Tuning a helical minibinder against a bacterial ASCH domain protein

The starting design is a 65-residue minibinder whose three helices lie against a patch of strands and loops on a bacterial ASCH domain-containing protein. All structures and binding outcomes described here come from computational prediction, and none has been measured.

Target sequence: MPVFNFLKQFADKVERGEKRQTIRAKRRDGRNSRVGDKLYLYTGMRTKSCRKLGAVICTSVQQITIDRHGINIDGVWLLRQEEVQLAIADGFEGIYEMKCFFNKEHGLPFEGLLYKW

Starting binder sequence: SDPEKLEAAYAEMRKMPGGKEFVALIKRLIADEDLSEEEMVRFDEGLKVINVWQAEQKAKKAANQ

Co-folded model of the target and the binder:
């Protein structure tokens, strides 16, 4: 069963249904979650403060590349306003925070999967 | 250091009712092992018990200060 752990900064938004997407690296074994999968959502799994945020059905899986100069989803480069909307939907205050986060966690360019529920 | 802190937290969790089974399940999840739906139900049940236990310990500690 697919399990996603969320950092503390996103946990409340996920639990309230305000954040309904996540961007993740692909698994090394290729067993990525698919449309129709039940997704189990938690925070603090590596701590004593583990908490369930919800269980949802995956409705979308798209390929995403995040680069300093743009964001590509399923081969289509986003407009600036679409990048802002993506960042807000993902729980950031804007594009700069989102790109800094992904650069720090993974390095840019980042290639992964955009899951929605 | 983060691994040592995590194992210390697990040691405390194992003292709780059903805590050994919960720690076994959470370790499998952290290792990206695939749990069945039945095992996910057991994990969620264990999580509720542990969260209640932790809240009770905090309340007892506060009352004894």
């Amino acid at each position: 069963m697919p399990v996603f752990n969320f950092l503390k900064q996103f946990a409340d938004k996920v639990e309230r249904g305000e954040k309904r997407q996540t961007i993740r690296a692909k698994r090394r074994d290729g067993r990525n979650s698919r449309v129709g999968d039940k997704l189990y959502l938690y925070t603090g799994m590596r701590t004593k403060s583990c908490r369930k945020l919800g269980a949802v059905i995956c409705t979308s899986v798209q390929q995403i590349t995040i680069d300093r100069h743009g964001i590509n989803i399923d081969g289509v480069w986003l407009l600036r306003q679409e990048e802002v909307q993506l960042a807000i939907a993902d729980g950031f205050e804007g594009i700069y925070e989102m790109k800094c986060f992904f650069n720090k966690e993974h390095g840019l360019p980042f290639e992964g999967l955009l899951y929605k529920w | 250091s983060d691994p040592e802190k995590l194992e210390a937290a697990y040691a405390e969790m194992r003292k709780m009712p059903g805590g050994k089974e919960f720690v076994a399940l959470i370790k499998r999840l952290i290792a990206d092992e695939d749990l069945s739906e039945e095992e996910m139900v057991r994990f969620d049940e264990g999580l509720k018990v542990i969260n209640v236990w932790q809240a009770e310990q905090k309340a007892k500690k506060a009352a004894n200060q």

The binder's first helix rests against the target loop carrying Arg46 and Lys48. Its second helix places Ile26 and Leu29 over a hydrophobic patch formed by the target's Val3, Met45 and Cys50, and the following loop runs past target Met1 and Arg31. From the third helix, Met40, Phe43, Asp44 and Leu47 gather around target Tyr42, with Asp44 also forming a salt bridge to target Lys52. Each new design is made from the best one so far, called the parent, and compared with it.

The first mutation is Phe43Pro, in the third helix, and its predicted effect on binding is strongly negative. The phenylalanine lies against target Tyr42, whereas the proline variant cannot be placed reliably on the target at all. Proline removes the aromatic ring and lacks the backbone NH needed for helical hydrogen bonding, so it probably disturbs the whole helix. The starting design remains the parent.

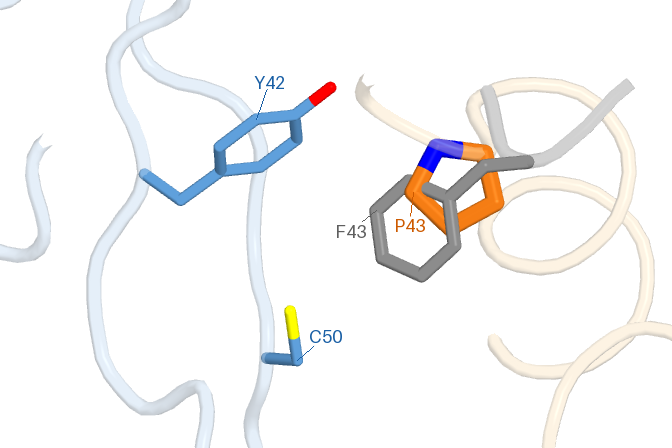
Phe43Pro is overlaid on the parent's pose near target Tyr42 and Cys50, with the old side chain gray, the new one orange and target residues blue. Here and below, any dashes link polar atoms that lie close in one sampled model; the text counts only contacts that most of the models share.

After Asp34Gln, in the loop between the second and third helices, the binder is predicted to bind much more tightly. Aspartate forms a salt bridge with target Arg31 and a hydrogen bond to the backbone of Met1. Glutamine instead leans on target Arg27 and hydrogen-bonds to the backbone of Arg31. Its extra methylene may let it reach these arginines more comfortably. This design becomes the parent.

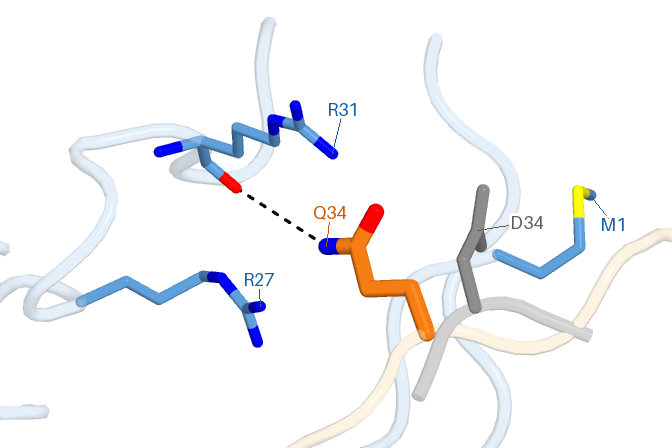
Asp34Gln is shown with target Met1, Arg27 and Arg31.

Asn51Gln, in the binder's third helix, weakens predicted binding. Either side chain only grazes target Cys50, but nearby, binder Leu47 loses contact with target Arg51, and binder Gln54 loses its hydrogen bond to the backbone of target Lys48. The longer amide may nudge this end of the helix out of position, and Asn51 stays.

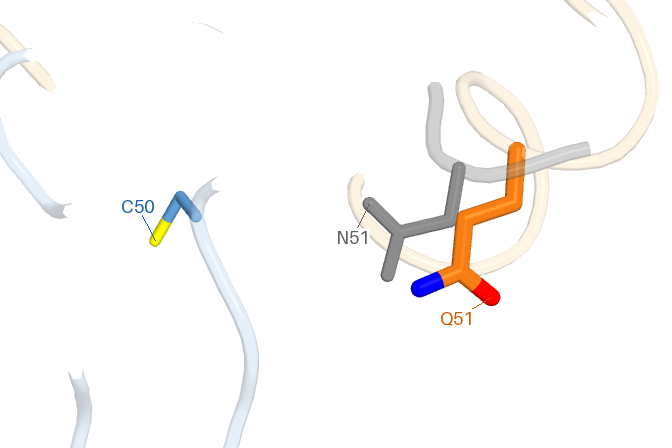
Asn51Gln is shown beside target Cys50.

When introduced into the binder's loop, Asp32Leu has essentially no effect on predicted binding. The salt bridge to target Arg27 disappears, while the hydrogen bond from the binder's backbone to that arginine survives. The first helix also gains contacts, including a salt bridge from Glu12 to target Lys48. Either the original charge pair contributes little or these gains offset it. The mutation is not carried forward.

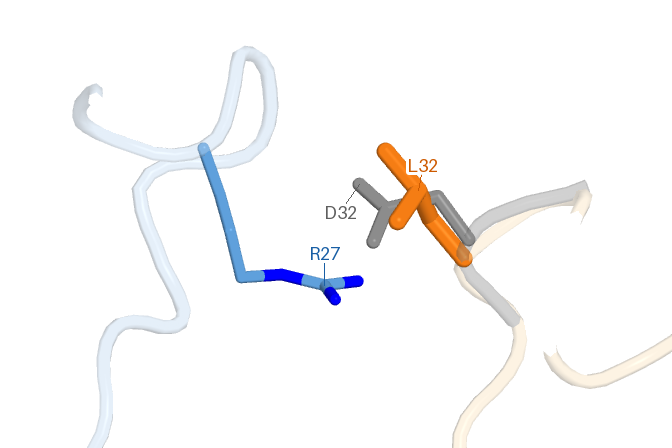
Asp32Leu is shown with target Arg27.

The Met40Leu variant, altered in the third helix, has a lower predicted affinity than the parent. Methionine stretches across the target's Met1, Val3, Tyr40 and Tyr42, and leucine keeps all of these except Tyr42. Both are hydrophobic, so the difference probably lies in shape, with the long, flexible methionine reaching a ring that the branched leucine misses. Met40 is retained.

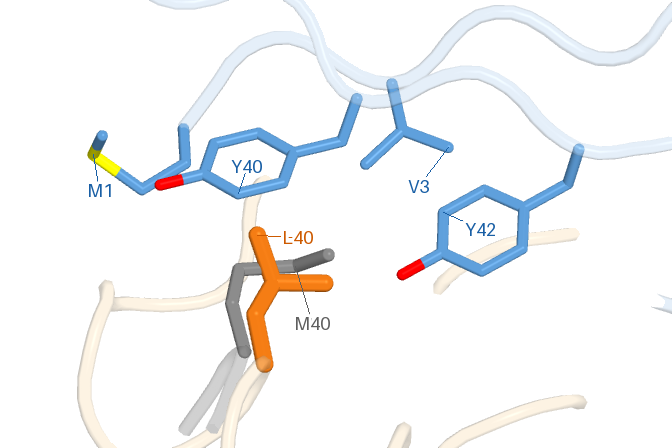
Met40Leu is shown among target Met1, Val3, Tyr40 and Tyr42.

Back in the loop, the computed effect of Gln34Glu is about neutral. Glutamate trades glutamine's contacts for a salt bridge with target Arg31, and other contacts shift in both directions. Aspartate makes that same bridge in the starting design yet fares much worse, which suggests that length matters more than charge here. The parent keeps Gln34.

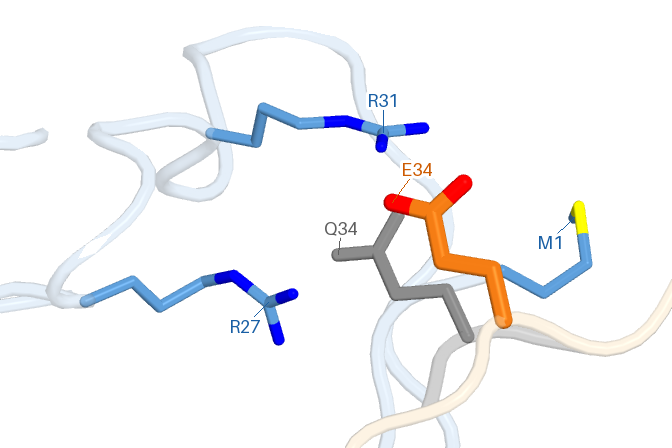
Gln34Glu is shown with target Met1, Arg27 and Arg31.

After Gln54Tyr, farther along the third helix, the binder is expected to bind more loosely. Tyrosine rests against target Lys48 but gives up glutamine's hydrogen bond to its backbone. Binder Met13 also parts from Lys48, and binder Ile26 from target Met45. A bulky ring seems a poor substitute for an amide that pairs with exposed backbone, and Gln54 stays.

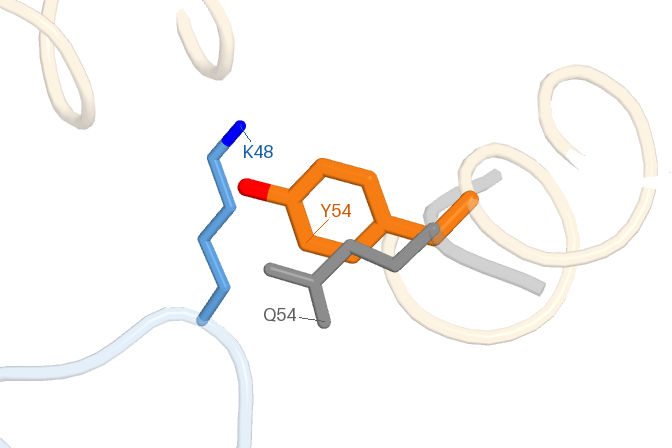
Gln54Tyr is shown beside target Lys48.

Asp32Glu, in the binder's loop, leaves modelled binding about where it is. Although the negative charge remains, the salt bridge to target Arg27 is lost, and the binder's backbone hydrogen bond again persists. With aspartate, leucine and glutamate performing alike, this position appears to work mainly through its backbone. The parent is unchanged.

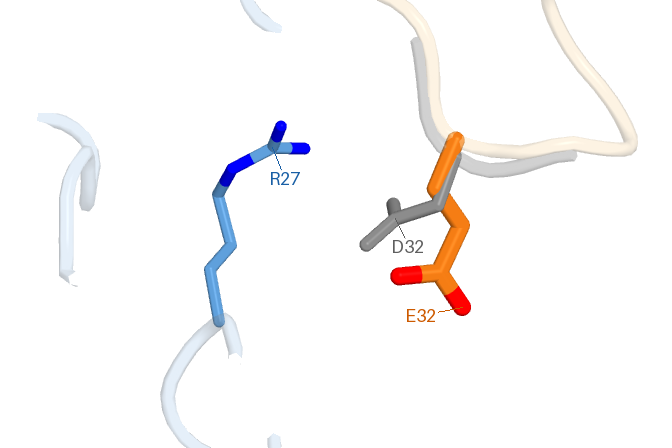
Asp32Glu is shown with target Arg27.

Placed in the first helix, Ala9Glu severely impairs predicted binding. Glutamate preserves alanine's contact with target Lys48 and even adds a hydrogen bond to its backbone, but no salt bridge forms. Meanwhile, binder Ile26 comes away from target Met45 and Cys50. The larger side chain may act as a wedge, gaining a polar contact at the cost of hydrophobic burial. Ala9 is kept.

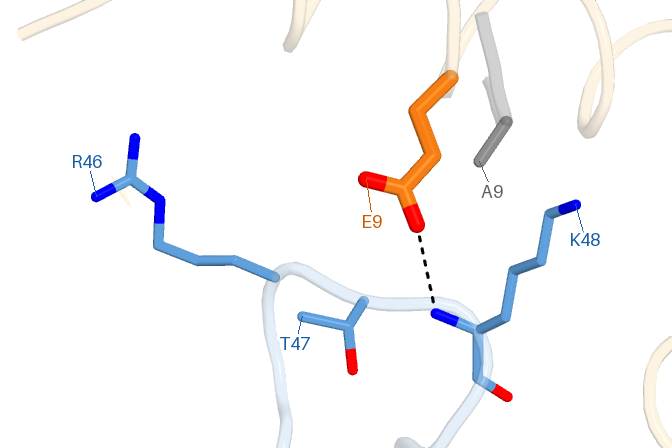
Ala9Glu is shown near target Arg46, Thr47 and Lys48.

With Leu29Asn, in the second helix, the computed affinity is far lower than the parent's. Leucine nestles against target Val3 and Met45, and with asparagine no dependable binding arrangement emerges. A short polar amide would cover this greasy patch poorly and find few hydrogen-bonding partners there. The design is set aside.

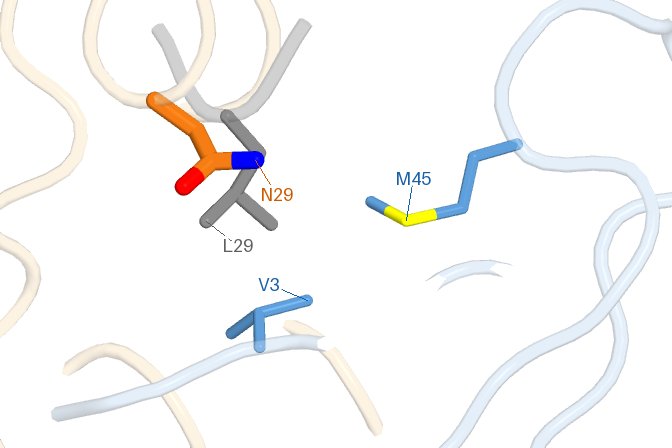
Leu29Asn is overlaid on the parent's pose beside target Val3 and Met45.

The predicted effect of Leu47Ile, in the third helix, is strongly negative. Leucine touches the target's Tyr42, Cys50, Arg51 and Lys52, while isoleucine holds only Tyr42 and Arg51. Despite some new contacts elsewhere, binder Ile26 also loses target Met45 and Cys50. Leucine and isoleucine are isomers, so moving the branch closer to the backbone seems enough to spoil the fit. Leu47 stays.

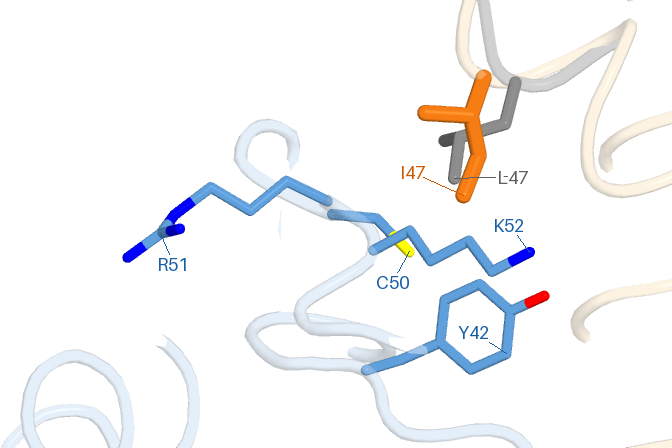
Leu47Ile is shown among target Tyr42, Cys50, Arg51 and Lys52.

After Leu47Gln, at the same position, the binder is predicted to bind much more loosely. Glutamine touches target Arg51 and hydrogen-bonds to the backbone of Lys52, but abandons Tyr42 and Cys50. The new polar bond apparently cannot replace leucine's snug hydrophobic fit, and both replacements share the loss of Cys50. The parent stands.

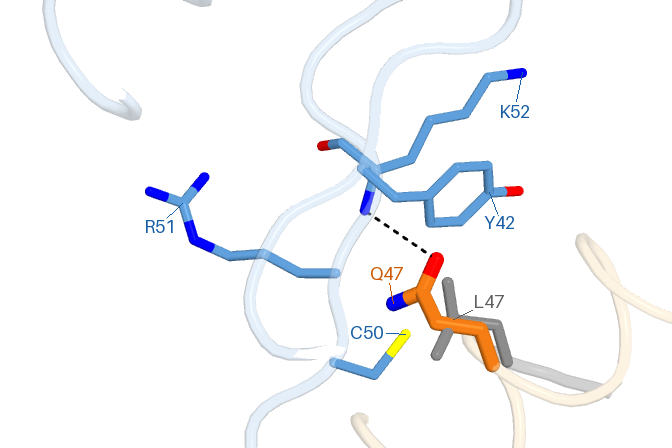
Leu47Gln is shown among target Tyr42, Cys50, Arg51 and Lys52.

Asn51Tyr, one helical turn along, weakens modelled binding. Where asparagine brushes target Cys50, tyrosine finds no lasting partner, and binder Leu47 again loses target Arg51. As with glutamine here, added bulk seems to unsettle a neighbor without offering anything in return. The mutation is dropped.

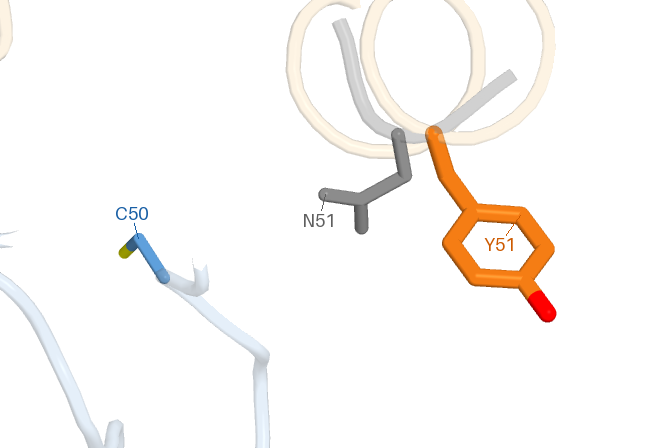
Asn51Tyr is shown beside target Cys50.

When introduced into the second helix, Leu29Tyr greatly impairs predicted binding. The binder adopts a different pose, in which tyrosine meets target His69 instead of Val3 and Met45. The ring is probably too large for the original site. Together with the asparagine result, this suggests that both size and hydrophobicity matter, and Leu29 remains.

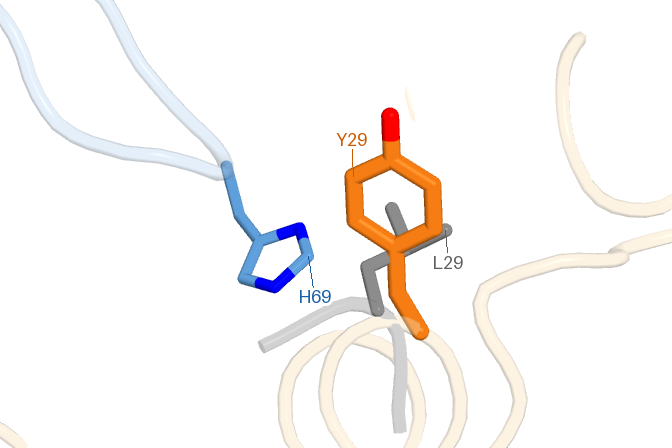
Leu29Tyr is shown with target His69, with the parent overlaid on the variant's pose.

The Asn51Phe variant, changed in the third helix, has a lower expected affinity than the parent. Phenylalanine loses the light touch on target Cys50, and binder Ile26 separates from target Met45 and Cys50. Every larger residue tried here does worse, whether polar or not, which points to size as the likely problem. Asn51 is retained.

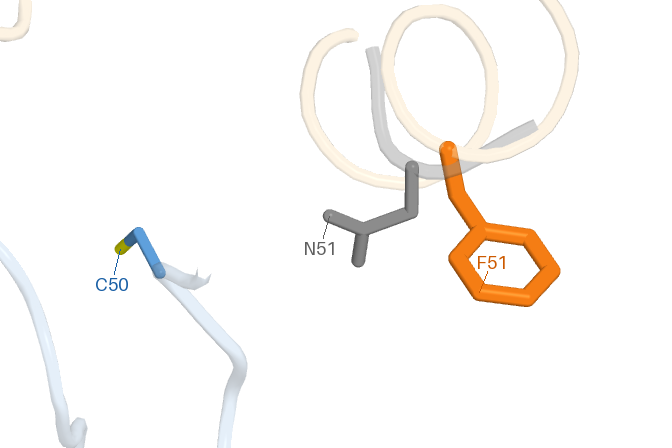
Asn51Phe is shown beside target Cys50.

The computed effect of Lys5Leu, in the first helix, is positive. Neither residue has a stable contact with the target, so direct contacts do not explain the gain. Along the helix, Leu6 lets go of target Thr47 while Ala9 picks it up, Tyr10 hydrogen-bonds to the backbone of target Met45, and Glu12 forms a salt bridge with target Lys48. Removing a positive charge may help the helix settle against this basic loop, although the same contacts appear with Asp32Leu without a net benefit. This design becomes the parent, carrying both Leu5 and Gln34.

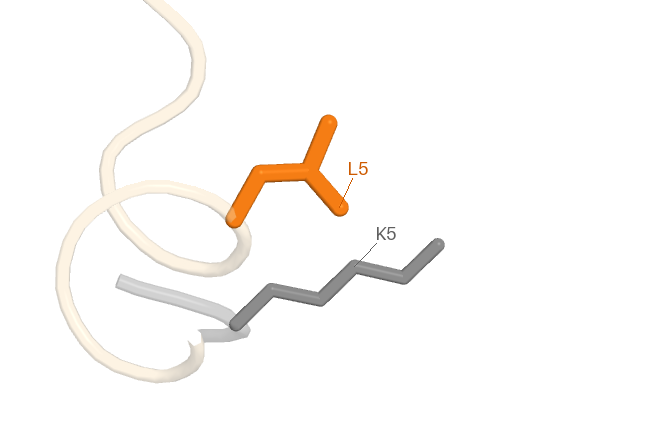
Lys5Leu is shown with no target residue close enough to be drawn.

After Glu12Ile, also in the first helix, the binder is expected to bind more loosely. The salt bridge to target Lys48 is gone, and isoleucine finds no steady contact of its own. Binder Ala9 and Tyr10 lose their holds on target Thr47 and Met45, and binder Phe22 leaves target Cys50. The charge pair plausibly helps seat this helix, and Glu12 stays.

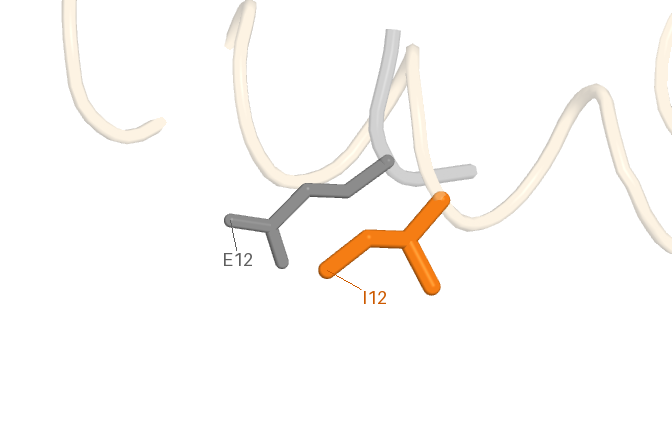
Glu12Ile is shown with the parent overlaid on the variant's pose and no target residue close enough to be drawn.

The best design overall combines Asp34Gln and Lys5Leu. It is predicted to bind far better than the starting design, and its interface is modelled with confidence.

Final binder sequence: SDPELLEAAYAEMRKMPGGKEFVALIKRLIADEQLSEEEMVRFDEGLKVINVWQAEQKAKKAANQ

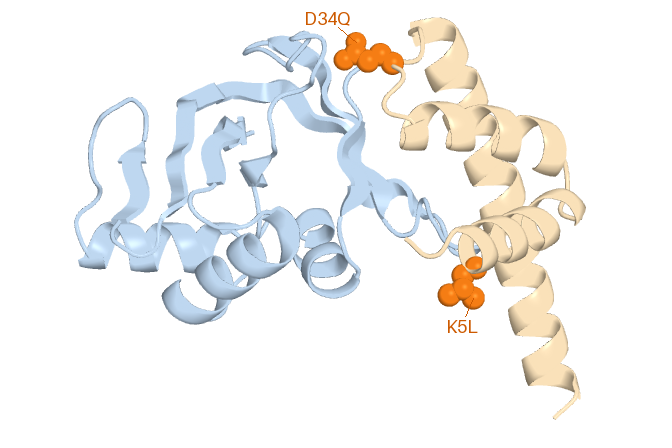
The final complex is shown with the target pale blue, the binder pale orange and the side chains from Lys5Leu and Asp34Gln as orange spheres.

For this target, the predictions favor a closely fitted hydrophobic center. Binder Ile26 and Leu29 cover the target's Val3, Met45 and Cys50, while a flexible Met40, an aromatic Phe43 and Leu47 surround target Tyr42. Shape appears to count as much as hydrophobicity, since even conservative swaps at positions 40 and 47 lower predicted affinity.

Around that center, they favor polar partners for the target's basic residues and exposed backbone: binder Glu12 and Gln54 for Lys48, the unvaried Asp44 for Lys52, and glutamine or glutamate at position 34 for Arg31. Binder positions 9 and 51 do best with their small alanine and asparagine, the latter hydrogen-bonding to the backbone of target Cys50 in the final model. Leucine is preferred to lysine at position 5, and position 32 tolerates both replacements tried. The changes to avoid are proline within the third helix, polar residues at 29 or 47, and extra bulk at 9, 29, 51 or 54.